# Minibinder mutations against a bacterial thioesterase domain-containing protein

The target was a thioesterase domain-containing protein from bacteria.

Target sequence: MTEPTEAAAGGALPSAFDPAAFMRMTRRYGHGAAVGIRYDAHGADWVQLAFDWKPDLVGEPATGVIASGPILTLMDTATSMAIWAKLDRFIPQATLDLRVDYLRPATPHRTVIGRGQCYRVTRSIAFVRGQAHDGDPADPIAHVVGTFMFLEDRG

Starting binder sequence: SFFIKALIYIFENGGVNPEDAKKMYEDLLKSDELSEEEKEILRKYADDPSLAMIEFIKFIRSQ

Predicted starting complex, target first:
């Protein structure tokens, strides 16, 4: 059940990973601003992020089609954060592999939405998958699968 | 803490420019999560926030 109450509890619990807060930090400290990635929603093992169309992101000027780089950045960030959502804590990690299958061009002038999910965690490796779409999740523009390595001992 | 660990991660992996390093430096000095000793490390390098962040991270990792 995808009830928002798990994510929206305004409680006093410390130390839980907060994807919205993390995205605010990345936008405040610069590197998220170029694409304009923002928090959308999350659950126990997934994070959904979005960015709006803008000319700076275009890879094909004649059509207005978004470059693949912004989509890769979106999915790397969403799958990365999904791991921390699943662990309910922040552990520094590095991308080992992230394969993106670009299924079709994003429709110009539409918001791109990406959801990453962490479906398995071992001692040192996390496994993720996800997709991006431009309005209809049943018609994705990209699929991703990948792995991350923890840079600190999980304990 | 989450705040400090996430900020270090972003500094080292997020393509942080000098203006962003200054924001990080200022936010760390305002934070309730740092000891006075940790803040003194930052203040020692007030003229170069990027260097301050580097030295702060070294100090944290030596603890």
């Amino acid at each position: 059940m995808t009830e928002p109450t798990e994510a929206a509890a305004g409680g006093a619990l410390p130390s839980a990973f907060d994807p919205a807060a993390f995205m605010r930090m990345t936008r405040r400290y610069g590197h998220g601003a170029a694409v304009g990635i923002r928090y959308d929603a999350h659950g126990a093992d997934w994070v959904q992020l979005a960015f709006d169309w803008k000319p700076d992101l275009v890879g094909e000027p004649a059509t207005g089609v978004i470059a693949s780089g912004p989509i890769l950045t979106l999915m790397d960030t969403a799958t990365s954060m999904a791991i921390w959502a699943k662990l309910d804590r922040f552990i520094p990690q590095a991308t080992l592999d992230l394969r993106v299958d670009y299924l079709r061009p994003a429709t110009p002038h539409r918001t791109v939405i990406g959801r990453g999910q962490c479906y398995r965690v071992t001692r040192s490796i996390a496994f993720v998958r996800g997709q991006a779409h431009d309005g209809d999740p049943a018609d994705p523009i990209a699929h991703v699968v990948g792995t991350f390595m923890f840079l600190e001992d999980r304990g | 803490s989450f705040f400090i660990k996430a900020l270090i991660y972003i500094f080292e992996n997020g393509g942080v420019n000098p203006e962003d390093a200054k924001k990080m430096y200022e936010d760390l000095l305002k934070s309730d999560e740092l000891s006075e000793e940790e803040k003194e490390i930052l203040r020692k390098y007030a003229d170069d926030p990027s260097l301050a962040m580097i030295e702060f991270i070294k100090f944290i990792r030596s603890q």

All structures and outcomes here were computed, and none was measured in an experiment.

## Phe2→Met/Lys23→Tyr

Phe2, in the binder's first helix, lay against target Phe17, Phe22 and Phe90, while Lys23, in its second helix, touched target Tyr29. The variant was predicted to bind worse than the starting design, which remained the running best.

Met2 kept target Phe17 and reached Met25 but lost Phe22 and Phe90. Tyr23 added target Arg28, which perhaps could not offset the lost aromatic packing.

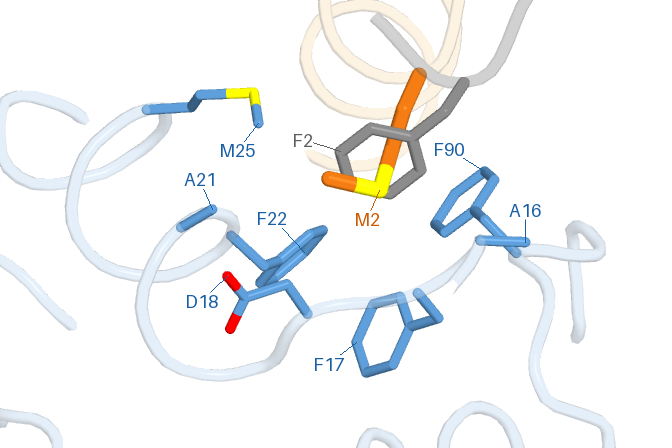
Phe2→Met near target Phe17, Phe22, Met25 and Phe90, with the old side chain gray, the new one orange and target residues blue. Throughout, dashed lines are the polar contacts of just the one model drawn; some don't hold up in repeat predictions, and the text doesn't count them.

## Ala6→Tyr/Asp27→Gln

Binder Ala6, in the first helix, touched target Phe22 and Met25. Asp27, in the second, formed a salt bridge with target Arg28, and both packed against and hydrogen-bonded to Tyr29. The mutations made predicted binding much weaker and were discarded.

No reliable complex emerged. Neutral glutamine cannot form a salt bridge, a plausible cause, though the added bulk at position 6 was not tested separately.

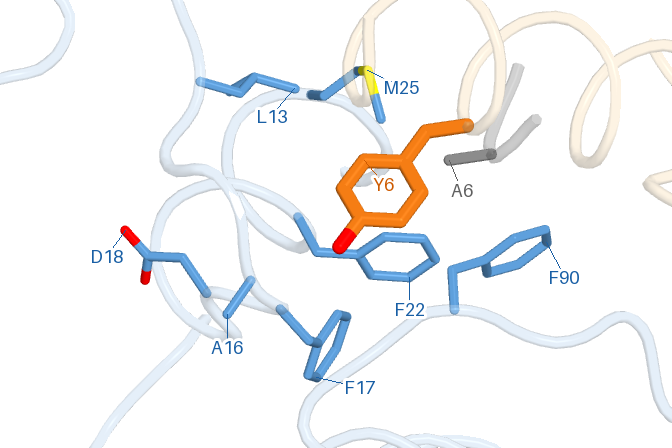
Ala6→Tyr among target Phe17, Phe22, Met25 and Phe90.

## Leu7→Met/Asp20→Gln

Binder Leu7 and Asp20 met target Tyr29 from the first and second helices, respectively. This pair was expected to weaken the complex, so the running best stood.

Both new residues kept Tyr29. Met7 also reached target Met25, and Gln20 touched Gly30 and hydrogen-bonded to its backbone. These added contacts did not explain the decline.

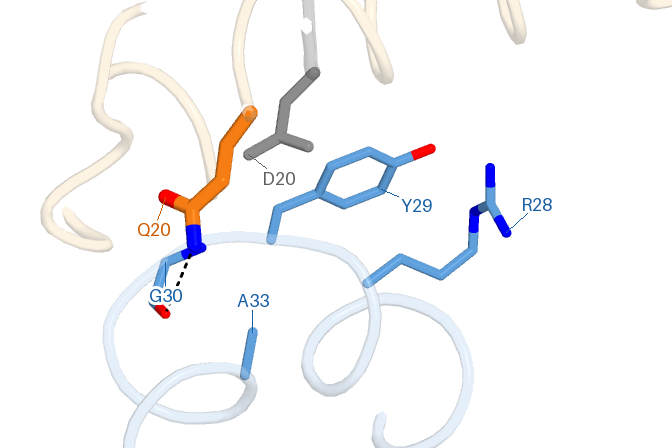
Asp20→Gln beside target Arg28, Tyr29 and Gly30.

## Phe3→Met/Tyr9→Phe/Asp27→Phe

In the binder's first helix, Phe3 touched target Met25, and Tyr9 lay against Trp84, Phe90 and Pro92 while hydrogen-bonding to the Gln93 backbone. Binder Asp27 held target Arg28 and Tyr29. The bottom line was far poorer predicted binding, and nothing was kept.

The binder's placement was uncertain. Removing both the Tyr9 hydroxyl and the Asp27 carboxylate probably cost polar anchors on both helices.

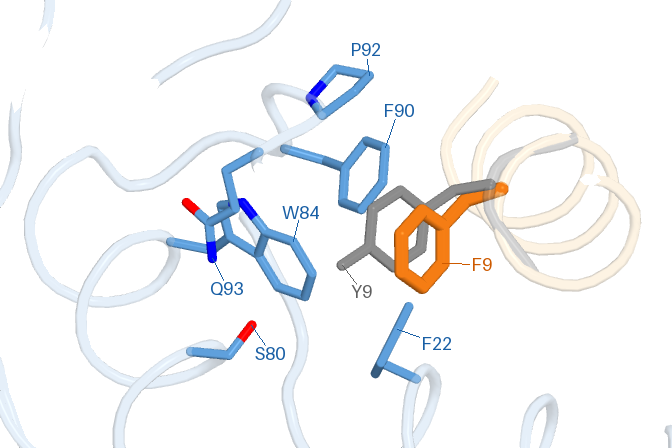
Tyr9→Phe, overlaid on the earlier pose, near target Trp84, Phe90, Pro92 and Gln93.

## Phe2→Asp/Phe3→Leu/Gly14→Val

Binder Phe2 covered target Phe17, Phe22 and Phe90, and Phe3 touched Met25. Gly14, in the loop after the first helix, only grazed target His31. The variant was predicted to bind worse and was set aside.

Its pose was too uncertain to read. Aspartate may have been ill suited to an aromatic patch, and valine may have strained a turn that glycine allowed.

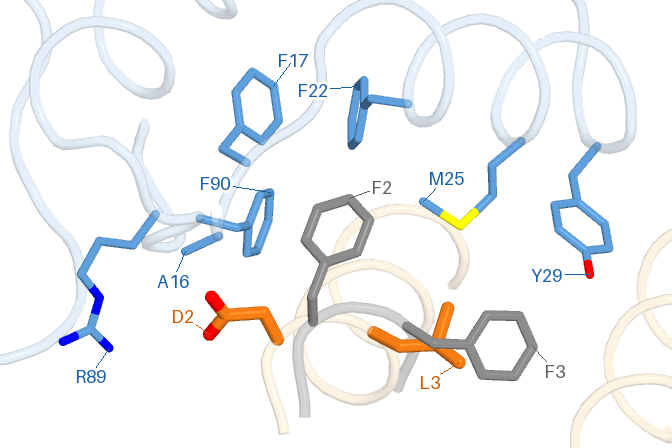
Phe2→Asp and Phe3→Leu near target Phe17, Phe22, Met25 and Phe90.

## Phe3→Tyr/Asp27→Glu

Binder Phe3 rested on target Met25, and Asp27 bonded to Arg28 and Tyr29. These mutations made computed binding weaker, leaving the running best unchanged.

No dependable pose was found. Glutamate keeps the charge but is one carbon longer, so the Arg28 and Tyr29 site may have required aspartate's exact reach. A contribution from Tyr3 could not be excluded.

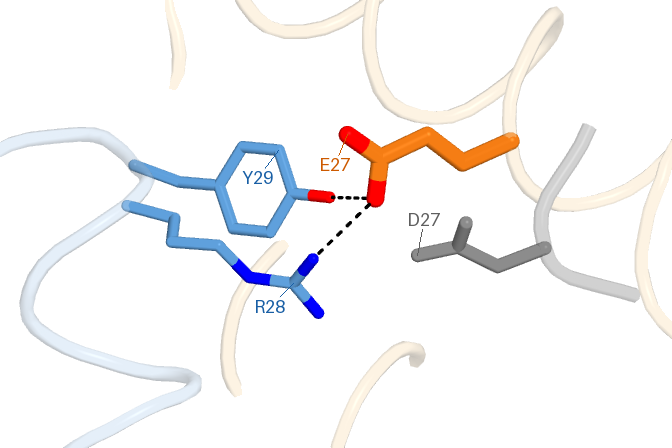
Asp27→Glu beside target Arg28 and Tyr29.

## Phe2→Leu/Tyr9→Arg/Asp20→Glu

Binder Phe2 and Tyr9 both touched target Phe90, with Tyr9 extending to Trp84, Pro92 and Gln93. Binder Asp20 lay against target Tyr29. The combination was expected to weaken the complex greatly and was dropped.

The new contacts could not be established. Arginine was a likely contributor, since it put a flexible, charged chain where a ring had fitted a largely nonpolar surface.

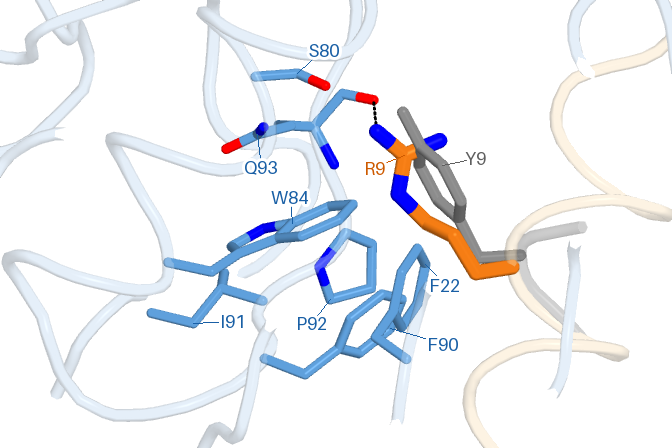
Tyr9→Arg near target Trp84, Phe90, Pro92 and Gln93.

## Ile10→Arg/Asp20→Pro

Ile10, in the binder's first helix, packed against target Phe22, Met25 and Thr26, and Asp20 touched Tyr29. The result was far poorer predicted binding, so the starting design stayed in place.

The model could not place the binder with confidence. Arginine may have forced a charge into nonpolar packing, while proline, which lacks a backbone NH, may have distorted the second helix.

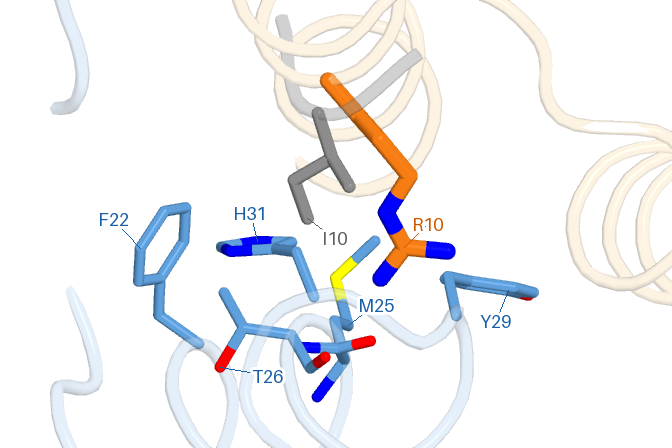
Ile10→Arg, overlaid on the earlier pose, near target Phe22, Met25, Thr26 and Tyr29.

## Ala6→Thr/Met24→Tyr

Binder Ala6 faced target Phe22 and Met25, and Met24, in the second helix, packed against Tyr29. The variant was predicted to bind much worse and was not kept.

It gave no trustworthy pose. Threonine's branching tends to destabilize helices, and a rigid tyrosine may have fitted beside target Tyr29 less easily than flexible methionine.

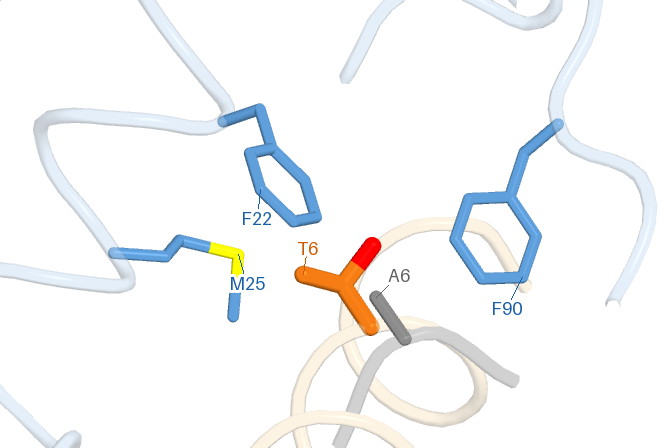
Ala6→Thr near target Phe22, Met25 and Phe90.

## Pro18→Asn/Lys23→Leu

Pro18, in the binder's second helix, had no consistent contact with the target, while Lys23 touched Tyr29. The mutations made predicted binding stronger, and this variant became the running best.

Leu23 packed against target Arg28 as well as Tyr29, and Asn18 stayed off the interface. Leucine probably suited the nonpolar parts of those side chains and removed a positive charge near Arg28. Tyrosine had reached the same residues in a variant that fared worse, however, and Asn18 may have helped indirectly.

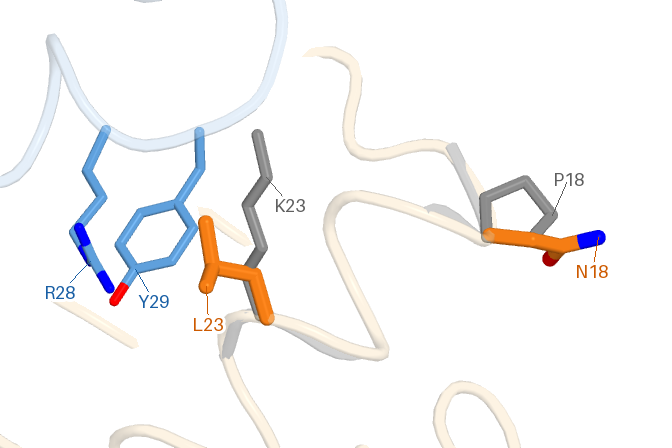
Lys23→Leu and Pro18→Asn, with the old binder overlaid on the new pose, shown with target Arg28 and Tyr29.

## Ala6→Gln/Leu7→Met/Asp20→Ser

In the running best, Ala6 touched target Phe22 and Met25, Leu7 touched Met25, and Asp20 lay against Tyr29 while hydrogen-bonding to the Gly30 backbone. These mutations were expected to weaken the complex and were not carried forward.

Gln6 added target Phe90, Met7 added Tyr29, and Ser20 bonded to the Tyr29 backbone in place of Gly30. Binder Lys5 gained a salt bridge with target Glu152, but binder Phe2 lost Phe17 and Phe22. That lost packing, and a polar amide among aromatic rings, may have outweighed the gains.

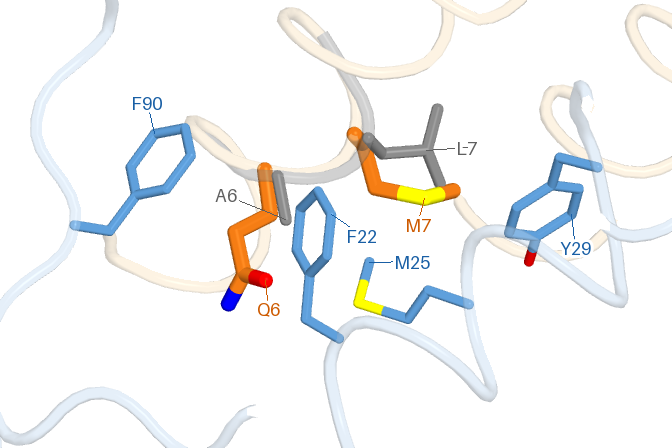
Ala6→Gln and Leu7→Met near target Phe22, Met25, Tyr29 and Phe90.

## Phe2→Leu/Leu7→Met/Ile10→Val

Along the binder's first helix, Phe2 touched target Phe17, Phe22 and Phe90, Leu7 touched Met25, and Ile10 touched Met25, Thr26 and Tyr29. The bottom line was improved predicted binding, and all three mutations entered the running best.

Leu2 lay against target Met25 and Phe90, Met7 against Tyr29, and Val10 against Thr26 and Tyr29. The contacts alone did not explain the gain, though smaller side chains at positions 2 and 10 may have let the helix settle better. Leu2 and Met7 had each appeared in variants that fared worse, so their value may have depended on their neighbors.

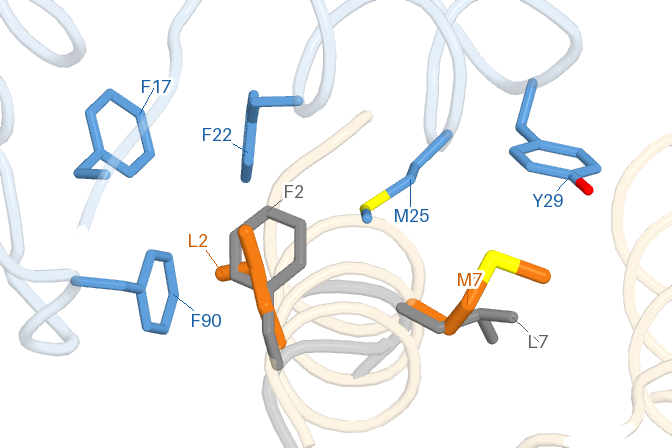
Phe2→Leu and Leu7→Met near target Phe17, Phe22, Met25, Tyr29 and Phe90.

## Met24→Tyr/Asp27→Val

Binder Met24 packed against target Tyr29, and Asp27 bonded to Arg28 and Tyr29. The variant was predicted to bind much worse than the running best and was discarded.

No reliable complex was obtained. Valine can make neither the salt bridge nor the side-chain hydrogen bond. Tyr24 had also appeared in an earlier steep decline, so either mutation could have been responsible.

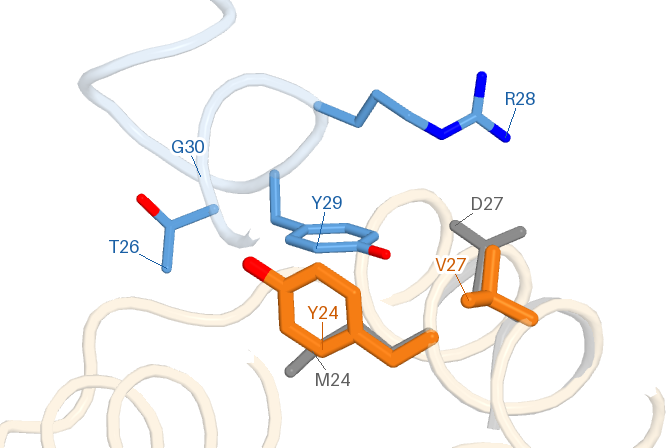
Met24→Tyr and Asp27→Val, overlaid on the earlier pose, near target Thr26, Arg28, Tyr29 and Gly30.

## Asn13→His/Ile41→Val

Neither Asn13, in the binder's first helix, nor Ile41, in its third, made steady contact with the target. The mutations left predicted binding about the same, and the running best was retained.

His13 only brushed target Leu151, Val41 stayed clear, and binder Tyr9 regained its hydrogen bond to the target's Gln93 backbone. Both mutations probably lay too far from the main interface to matter much.

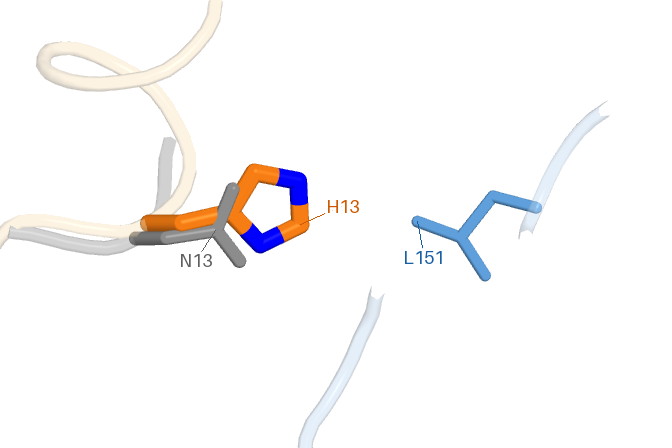
Asn13→His beside target Leu151.

## Phe3→Tyr/Met7→Arg/Asp20→Leu

Binder Phe3 touched target Met25, while Met7 and Asp20 touched Tyr29, with Asp20 also bonded to the Gly30 backbone. This set was expected to weaken the complex sharply and was dropped.

The pose was unreliable. Arg7 brought a positive charge toward the stretch carrying target Arg28, and Leu20 had no side-chain group to bond with Gly30. Either could have disturbed the packing around Tyr29.

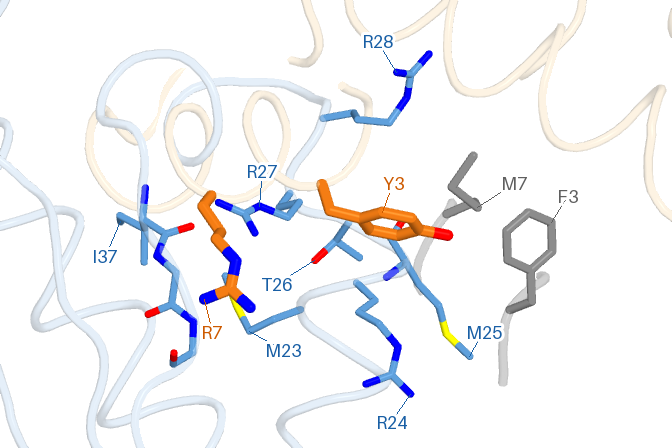
Phe3→Tyr and Met7→Arg, overlaid on the earlier pose, near target Met25, Thr26, Arg27 and Arg28.

## Phe3→Tyr/Ala6→Tyr

Binder Phe3 rested on target Met25, and Ala6 now touched only Phe22. The outcome was improved predicted binding, and both mutations were carried forward.

Tyr3 kept target Met25, while Tyr6 spread across Phe17, Phe22, Met25 and Phe90. Binder Leu2 lost its contacts, Tyr9 regained the Gln93 hydrogen bond, and Asp27 packed against Tyr29 again. Tyr6 seemed to take over the aromatic patch once covered by Phe2, although its effect was not isolated. Its earlier poor showing may have reflected the accompanying loss of Asp27 or crowding by Phe2.

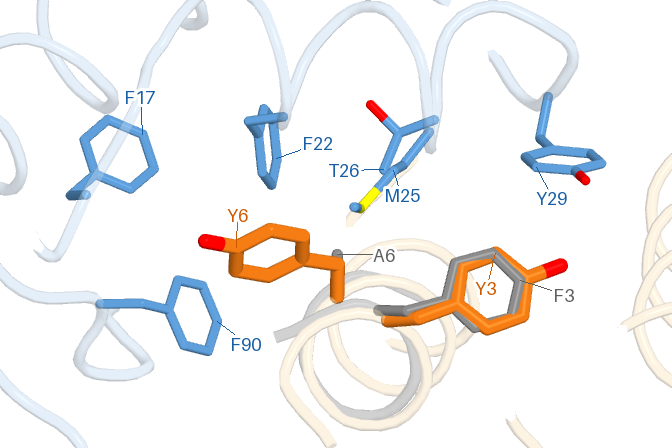
Ala6→Tyr and Phe3→Tyr among target Phe17, Phe22, Met25, Tyr29 and Phe90.

## The final design and what the target favors

The best design overall carried Phe2→Leu/Phe3→Tyr/Ala6→Tyr/Leu7→Met/Ile10→Val/Pro18→Asn/Lys23→Leu. It was predicted to bind far better than the start, with a confidently modelled interface.

Final binder sequence: SLYIKYMIYVFENGGVNNEDAKLMYEDLLKSDELSEEEKEILRKYADDPSLAMIEFIKFIRSQ

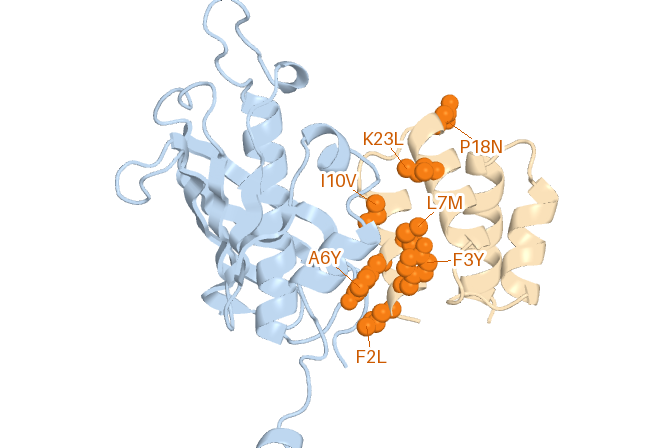
The final complex, with the target pale blue, the binder pale orange and side chains that differ from the start as orange spheres.

The predictions favored a first helix that covered the target's nonpolar surface. Binder Tyr6 lay over target Phe17, Phe22, Met25 and Phe90, and Tyr3 rested on Met25. Tyr9 offered a ring for target Trp84, Phe90 and Pro92, along with a hydrogen bond to the Gln93 backbone. In the following loop, Gly14 made a backbone-to-backbone hydrogen bond with target His31.

Target Tyr29 was the other center of the interface, where the predictions favored nonaromatic, hydrophobic side chains at binder positions 7, 10, 23 and 24. They also favored aspartate at position 20, bonded to the target's Gly30 backbone, and at position 27, paired with Arg28 and Tyr29.

Every variant that replaced binder Tyr9, Asp20 or Asp27 was predicted to bind worse, even with similar residues. The predictions also argued against charges at positions 2, 7 and 10, threonine or glutamine at 6, valine at 14 and tyrosine at 24. Because every mutation came with others, these preferences were inferred from combinations and may shift with the surrounding sequence.